Designing a minibinder against a DUF1877 family protein

How can a binder grip a surface crowded with negative charge? Carboxylates are costly to take out of water unless they gain new partners, and this site, on a DUF1877 family protein from Streptosporangiales, mixes them with exposed loop backbone and a few hydrophobic side chains.

Target sequence: MGVLVDYFLIDSDQAAERILASGPAGARLPYLDCKGWLDDPDDLAAELSGRDPSEFGRCLPVADDEESSGVDRVPDEVVAALAAVDDSRLREYADDELLADYERERVTGLRDLAREAVSLGQGMYRWTCV

Starting design, a helical minibinder of 91 residues: SKPLSKEVLKEIEDKFRELDKELDEFMRRWAESGAPPFSEEDIEELNDISRRFYGILSEDGLVFKDFKELVGIYNDKKRMFKSLQRAFEKQ

Predicted complex (target, then binder):
Amino acid sequence: MGVLVDYFLIDSDQAAERILASGPAGARLPYLDCKGWLDDPDDLAAELSGRDPSEFGRCLPVADDEESSGVDRVPDEVVAALAAVDDSRLREYADDELLADYERERVTGLRDLAREAVSLGQGMYRWTCV
Amino acid sequence: SKPLSKEVLKEIEDKFRELDKELDEFMRRWAESGAPPFSEEDIEELNDISRRFYGILSEDGLVFKDFKELVGIYNDKKRMFKSLQRAFEKQ
């Protein structure tokens, strides 16, 4: 048993609201599977970039049904900071934090997704389902 | 997921507060030791506390709204402890 957490890209908050019921997988969108990963991405962005956490906002609620699931937007400044992180810093962070292989994969995956979001001019969103 | 009874919510709050006390005690011991860089044992202890907290939230049948609020509170506390660590490292 666990909490589903999927990060995905889409054009707007309005479009992201439509993902609430199905998740990105049900909507046949590409997504990063981060099951059980409840840390906030702004904290990760601050750690990886070495910038002050006060520069970054928490995820912004977009939609929820109060019972089972919600969609958040990852703030653009968090996405930009994640996108800027190079492989050397990712490796250093993972070693310092004693990350398991699957944790390294999701951190790298989130960085890669953030780069894609910047490249496509899309928003990054998090779907969570309990 | 189903609505929480007052008894179930109280049990979850009590478990949360016990883990919060563990985190506070960890930070107190760390500060008393002169706030050294976290050892591998320290990191593993913090990871264990985090896993147990999220485990409670995942298994206690919370509706999403309450789950998200409690996760937010815990993550805010983790952020505050990390900021304290950075302040000591700058000394």

All structures and binding effects here are computed rather than measured, and may be mistaken. Each round makes one or more substitutions in the reference, the best binder so far. The first reference is the starting design, which meets the target mainly through its third helix.

1. Q: Does Arg79→Leu weaken the interaction between binder and target? A: Yes, the predicted interaction is far weaker. Arg79, in helix 3, forms salt bridges with target Asp42 and Asp43 and hydrogen bonds to the backbone of target Pro53 and Phe56. With leucine, the binder cannot be placed reliably, probably because a hydrocarbon side chain offers neither charge nor hydrogen bond donors. Arg79 stays.

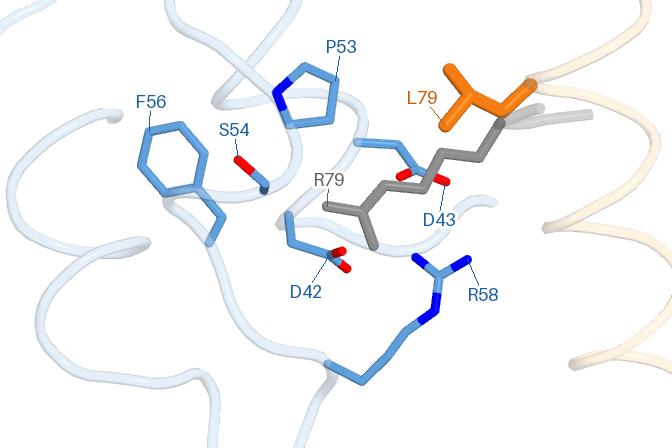
Arg79→Leu, with the old side chain gray, the new one orange and target residues, including Asp42, Asp43 and Pro53, blue. Throughout, dashed lines are the polar contacts of just the one model drawn; a bond that most other predictions lack is treated as absent in the text.

2. Q: How do Phe64→Ile and Asn75→His affect recognition of the target? A: Predicted recognition suffers greatly. In helix 3, Phe64 rests against target Asp64, the Glu67 to Gly70 stretch, Thr128 and Val130, while Asn75 hydrogen bonds to target Asp40 and the Leu38 backbone. The variant has no dependable binding geometry. Either substitution could be responsible, and neither is kept.

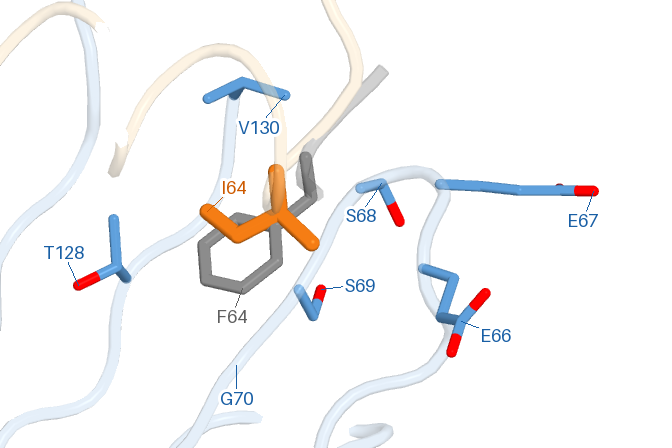
Phe64→Ile beside target Glu66 to Gly70, Thr128 and Val130.

3. Q: Is the Phe64→Arg version a better binder than the reference? A: No, it is predicted to be poorer. The phenyl ring's contacts give way to an uncertain placement of the binder. Although target Asp64, Glu66 and Glu67 are acidic, this spot seems to prefer a broad ring to a flexible, positively charged chain. The reference stands.

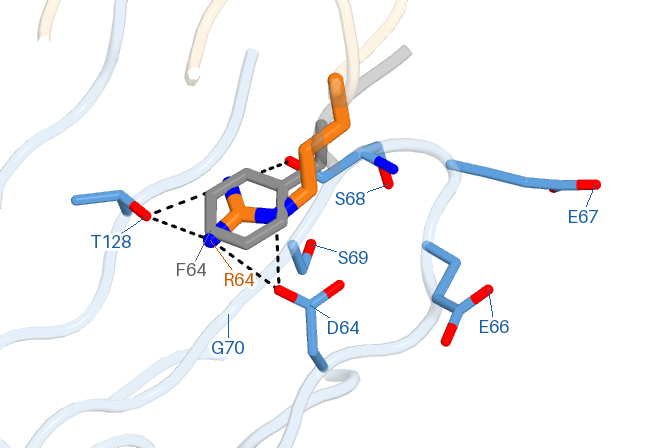
Phe64→Arg with target Asp64, Glu66 to Gly70 and Thr128.

4. Q: Does Phe64→His weaken the interaction? A: Yes, the modelled interaction weakens. No trustworthy arrangement emerges to show histidine's contacts. Its ring is aromatic but smaller and more polar than phenylalanine's, so it may cover the surface between target Glu67 and Val130 less well. Phe64 is retained.

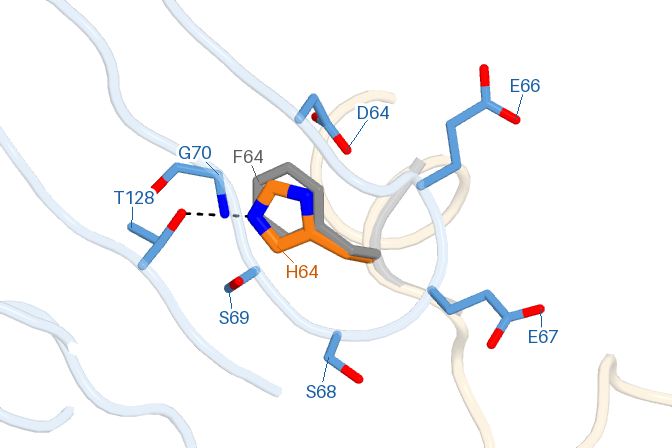
Phe64→His near target Asp64, Glu67, Ser68, Ser69 and Thr128.

5. Q: What do Phe26→Leu and Glu69→Arg do to recognition? A: Predicted recognition improves greatly. Neither position 26 in helix 1 nor position 69 in helix 3 touches the target consistently, before or after. Elsewhere, binder Arg86 gains a hydrogen bond to the target Gly50 backbone, while Lys82 loses its salt bridge to target Glu47, changes that hardly explain the result. A less negative binder may suit this acidic target, but the effects of the two substitutions cannot be separated. Both enter the reference.

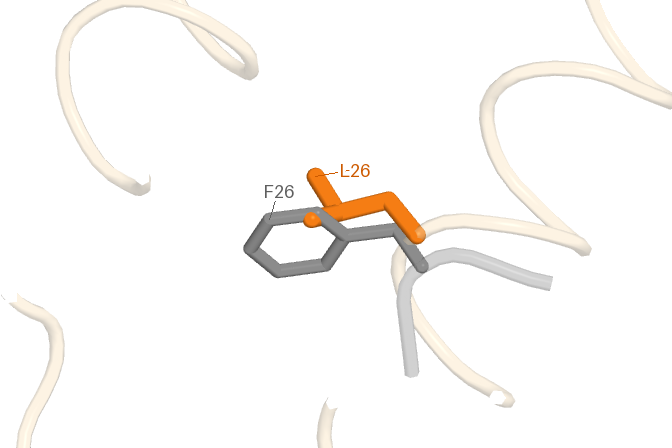
Phe26→Leu, with no target residue near enough to draw.

6. Q: Does the Gly61→Asn version bind better than the reference? A: Yes, it is predicted to be a far better binder. Neither residue makes lasting target contact from this loop before helix 3, but the binder shifts on the target. Its Leu4 now meets target Val130, and its Val8 meets target Val3 and Val130, while helix 2 gives up contacts with target Glu97 and Leu98. Replacing a flexible glycine may favor a loop shape that brings the newly paired hydrophobic groups together. Asn61 is carried forward.

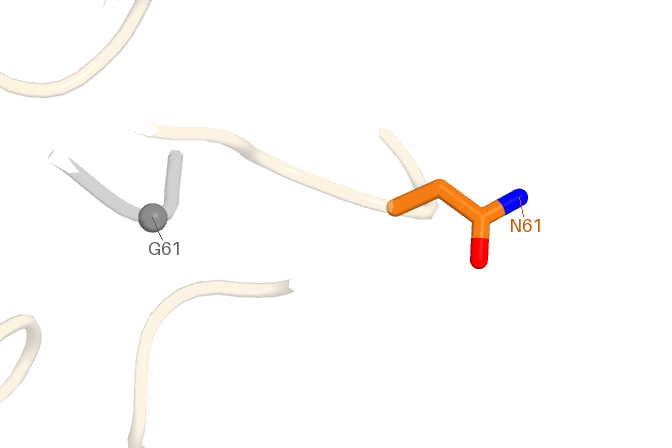
Gly61→Asn, with the old binder laid onto the new pose and no target residue close enough to draw.

7. Q: Does Lys15→Ile loosen the binder's hold? A: No, the predicted interaction is essentially unaffected. Lys15, in helix 1, lies against target Leu38 and hydrogen bonds to the target Gly36 backbone. Isoleucine keeps only the Leu38 contact, suggesting that nonpolar contact is enough here. With no clear gain, Lys15 stays.

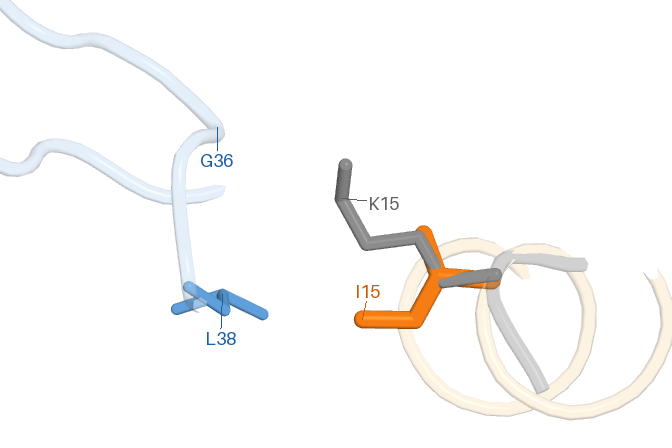
Lys15→Ile beside target Gly36 and Leu38.

8. Q: How does recognition respond to Ser1→Phe and Phe64→Trp? A: It looks essentially the same in the prediction. At the binder's N terminus, Ser1's hydrogen bond to the target Glu66 backbone disappears, and phenylalanine finds no regular partner. Trp64 covers much the same surface as Phe64 and adds a hydrogen bond to target Asp64. The larger ring appears to fit, although the substitutions could offset each other. Neither is adopted.

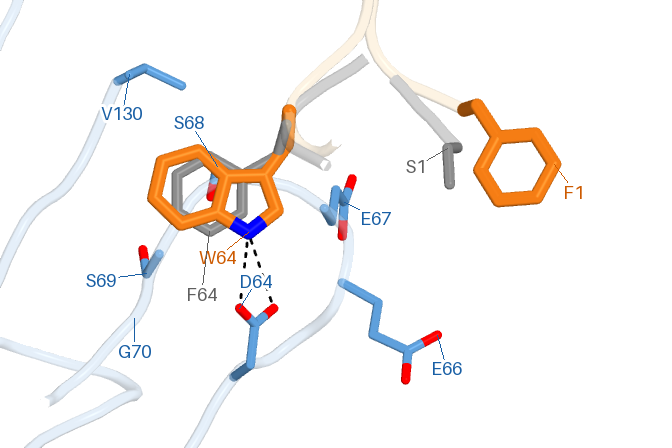
Phe64→Trp and Ser1→Phe with target Asp64, Glu66 to Gly70 and Val130.

9. Q: Is the version with Asn75→Lys and Arg79→Tyr a better binder than the reference? A: No, it is predicted to be far poorer. In the reference, Asn75 hydrogen bonds to the backbone of target Leu38 and Asp40, and Arg79 now pairs with target Asp40 and Asp42. The variant cannot be positioned with confidence. Losing a compact amide and a salt bridge partner one helical turn apart plausibly disrupts this polar network, though the share of each is unknown. Both substitutions are dropped.

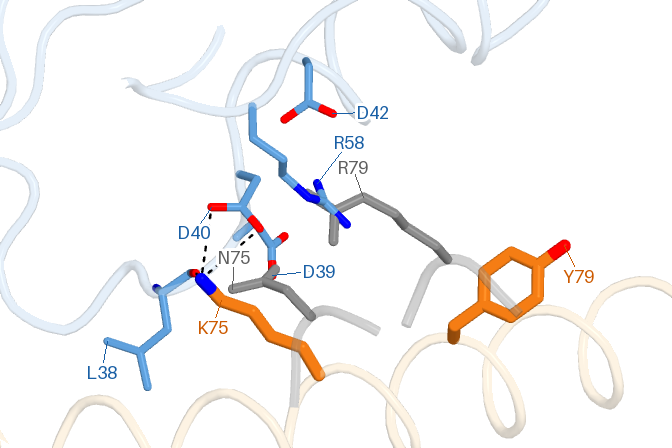
Asn75→Lys and Arg79→Tyr among target Leu38, Asp39, Asp40, Asp42 and Arg58.

10. Q: Does Arg86→Met weaken the interaction? A: Yes, the computed interaction weakens. Arg86, late in helix 3, forms salt bridges with target Asp43 and Glu47, whereas methionine makes no persistent contact. A long side chain without the charge apparently offers these carboxylates little. Arg86 remains.

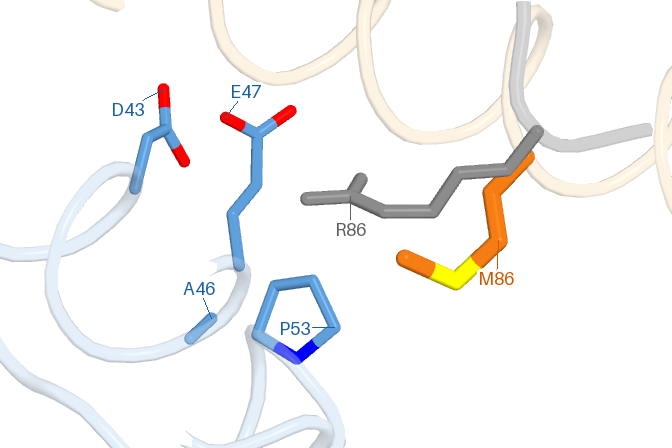
Arg86→Met near target Asp43, Ala46, Glu47 and Pro53.

11. Q: What is the effect of Asn75→Arg on recognition? A: Modelled recognition is about the same. Arginine preserves the hydrogen bond to the target Leu38 backbone and forms a salt bridge with target Asp40. It also approaches the positive target Arg126, and binder Phe67 and Val71 lose contact with Leu38 as Tyr74 gains it. These gains and costs may cancel. The reference keeps Asn75.

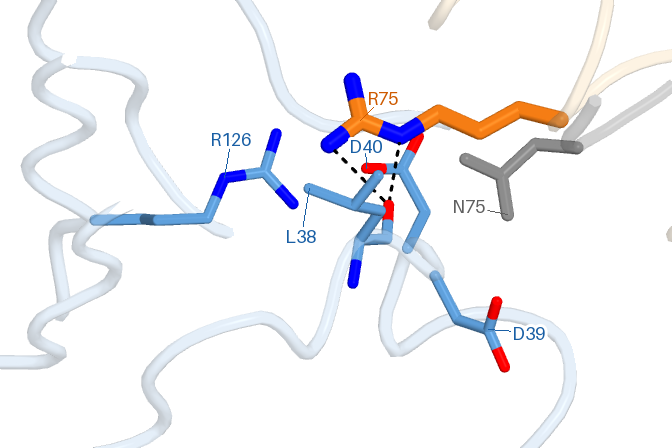
Asn75→Arg with target Leu38, Asp39, Asp40 and Arg126.

12. Q: Do Leu4→Gln and Lys78→Ile make a better binder than the reference? A: No, the expected binding is poorer. Position 4, in the N-terminal loop, loses its hydrophobic contact with target Val130, and position 78, in helix 3, loses its salt bridge to target Asp39. The binder shifts, with Val8 leaving target Val3 and Val130 and helix 2 returning to target Glu97 and Leu98. This reverses contact changes from round 6, but either substitution might be the cause. Neither is kept.

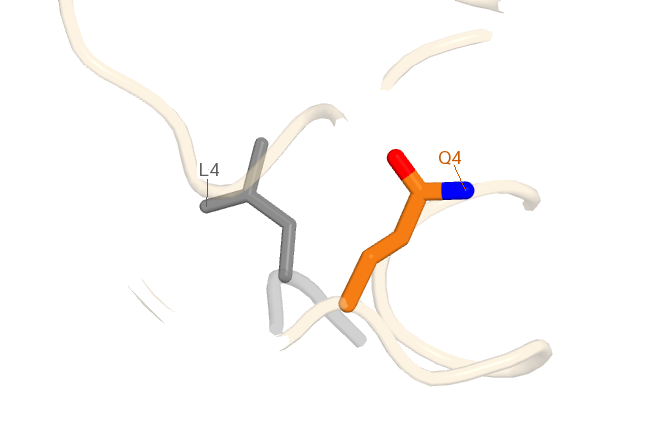
Leu4→Gln, with the old binder overlaid on the new pose and no target residue within drawing range.

13. Q: Do Ile12→Leu and Arg79→Tyr weaken the interaction? A: Yes, they are predicted to weaken it. Position 12, in helix 1, only grazes target Leu38 with either side chain. Tyr79 leans on target Pro53 in place of arginine's salt bridges to target Asp40 and Asp42. Lost charge pairing is the likelier cause, consistent with round 1, though this pair does not isolate it. The reference is unchanged.

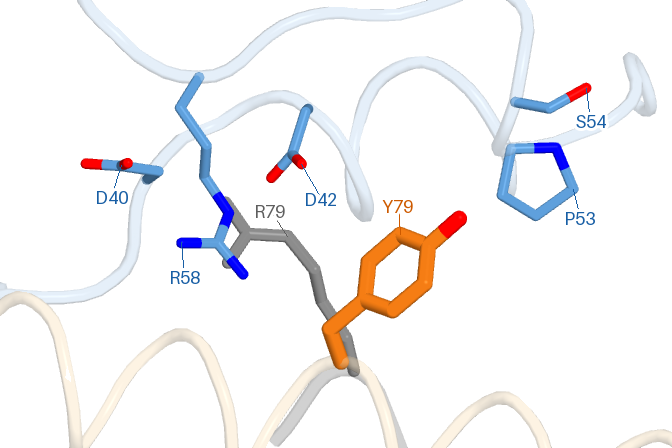
Arg79→Tyr near target Asp40, Asp42, Pro53 and Arg58.

14. Q: How does Val8→Tyr affect recognition? A: Predicted recognition suffers. In helix 1, tyrosine keeps valine's contacts with target Val3 and Val130 and also reaches target Gly2. Some contacts form elsewhere, but binder Phe64 loses touch with target Asp64, and Arg79 loses its salt bridge to target Asp40. The bulky ring may disturb how the rest of the binder sits. Val8 stays.

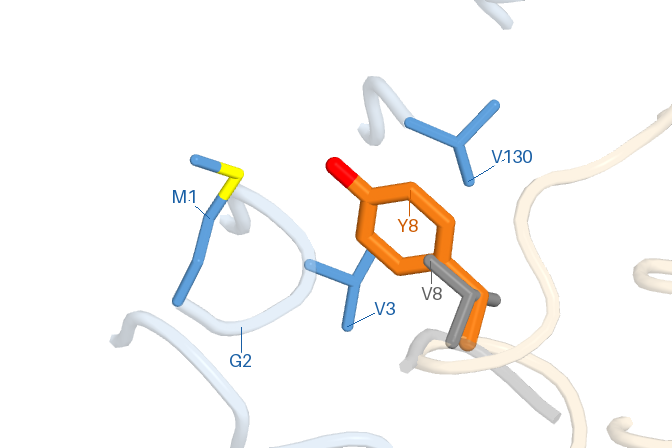
Val8→Tyr beside target Met1, Gly2, Val3 and Val130.

15. Q: Is the Arg86→Tyr version a better binder than the reference? A: No, it is modelled as poorer. The salt bridges to target Asp43 and Glu47 give way to contacts with target Arg51, Asp52 and Pro53. The binder shifts, and its Arg79 and Lys82 lose salt bridges to target Asp40 and Glu97, respectively. Together with round 10, this suggests that position 86 needs its positive charge. Arg86 is retained.

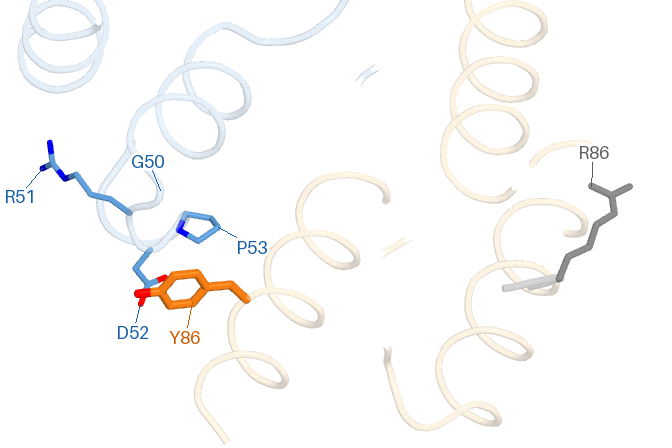
Arg86→Tyr near target Gly50 to Pro53, with the old binder laid onto the new pose.

16. Q: Does Lys2→Asn weaken the interaction? A: No, the computed interaction is essentially unaffected. Lys2, in the N-terminal loop, only brushes target Glu67, and asparagine has no consistent partner, so there is probably little to lose. Binder Asn75 loses a hydrogen bond to target Asp40, as in rounds 7 and 8, again without evident cost. Lys2 stays.

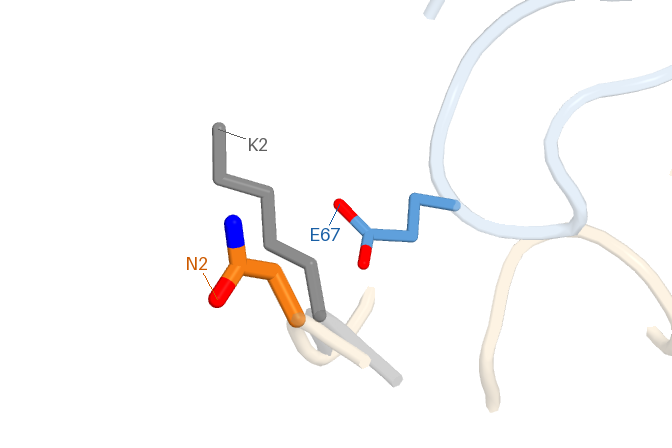
Lys2→Asn with target Glu67.

17. Q: What does Phe64→Tyr do to recognition? A: Predicted recognition looks essentially the same. Tyrosine still lies against target Glu67 to Ser69 and Val130, and adds hydrogen bonds to the backbone of target Ser69 and Gly70. Binder Lys15 and Phe67 lose contact with target Leu38. The new bonds may only repay those losses and the cost of taking a hydroxyl out of water. Phe64 remains.

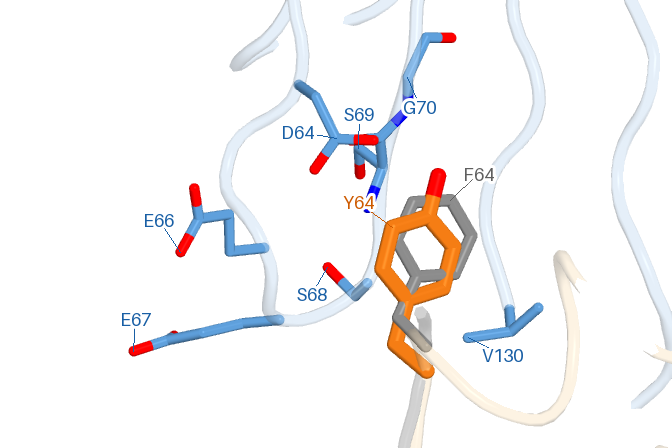
Phe64→Tyr among target Asp64, Glu66 to Gly70 and Val130.

The best design overall is the reference from round 6, carrying Phe26→Leu, Gly61→Asn and Glu69→Arg. It is predicted to bind far better than the starting design, and its interface is modelled with confidence.

Final sequence: SKPLSKEVLKEIEDKFRELDKELDELMRRWAESGAPPFSEEDIEELNDISRRFYGILSEDNLVFKDFKRLVGIYNDKKRMFKSLQRAFEKQ

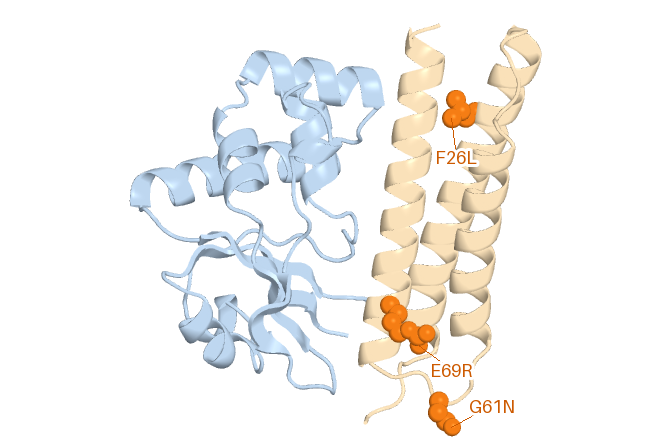
The final complex, with the target pale blue, the binder pale orange and the side chains that differ from the start as orange spheres.

The predictions favor a binder whose third helix presents positive side chains to the target's acids: Lys78 to Asp39, Arg79 to Asp40 and Asp42, Lys82 to Glu97, and Arg86 to Asp43 and Glu47. The evidence is firmest for the arginines, each of which is tested alone. Nearby, binder Asp76 pairs with target Arg58, and position 75 suits a hydrogen bond donor for the target Leu38 backbone, with asparagine and arginine on par.

They also favor a large aromatic residue at binder position 64, either phenylalanine, tyrosine or probably tryptophan. Binder Phe67 and Val71 cover target Leu38, while the aliphatic Leu4 and Val8 meet the patch formed by target Val3 and Val130. Leu26, Asn61 and Arg69 are worth keeping even though none steadily touches the target, whereas positions 2 and 15 tolerate the substitutions tried. The predictions argue against uncharged replacements at 79 or 86, arginine or histidine at 64, a bulky ring at 8, and giving up Leu4 and Lys78 together.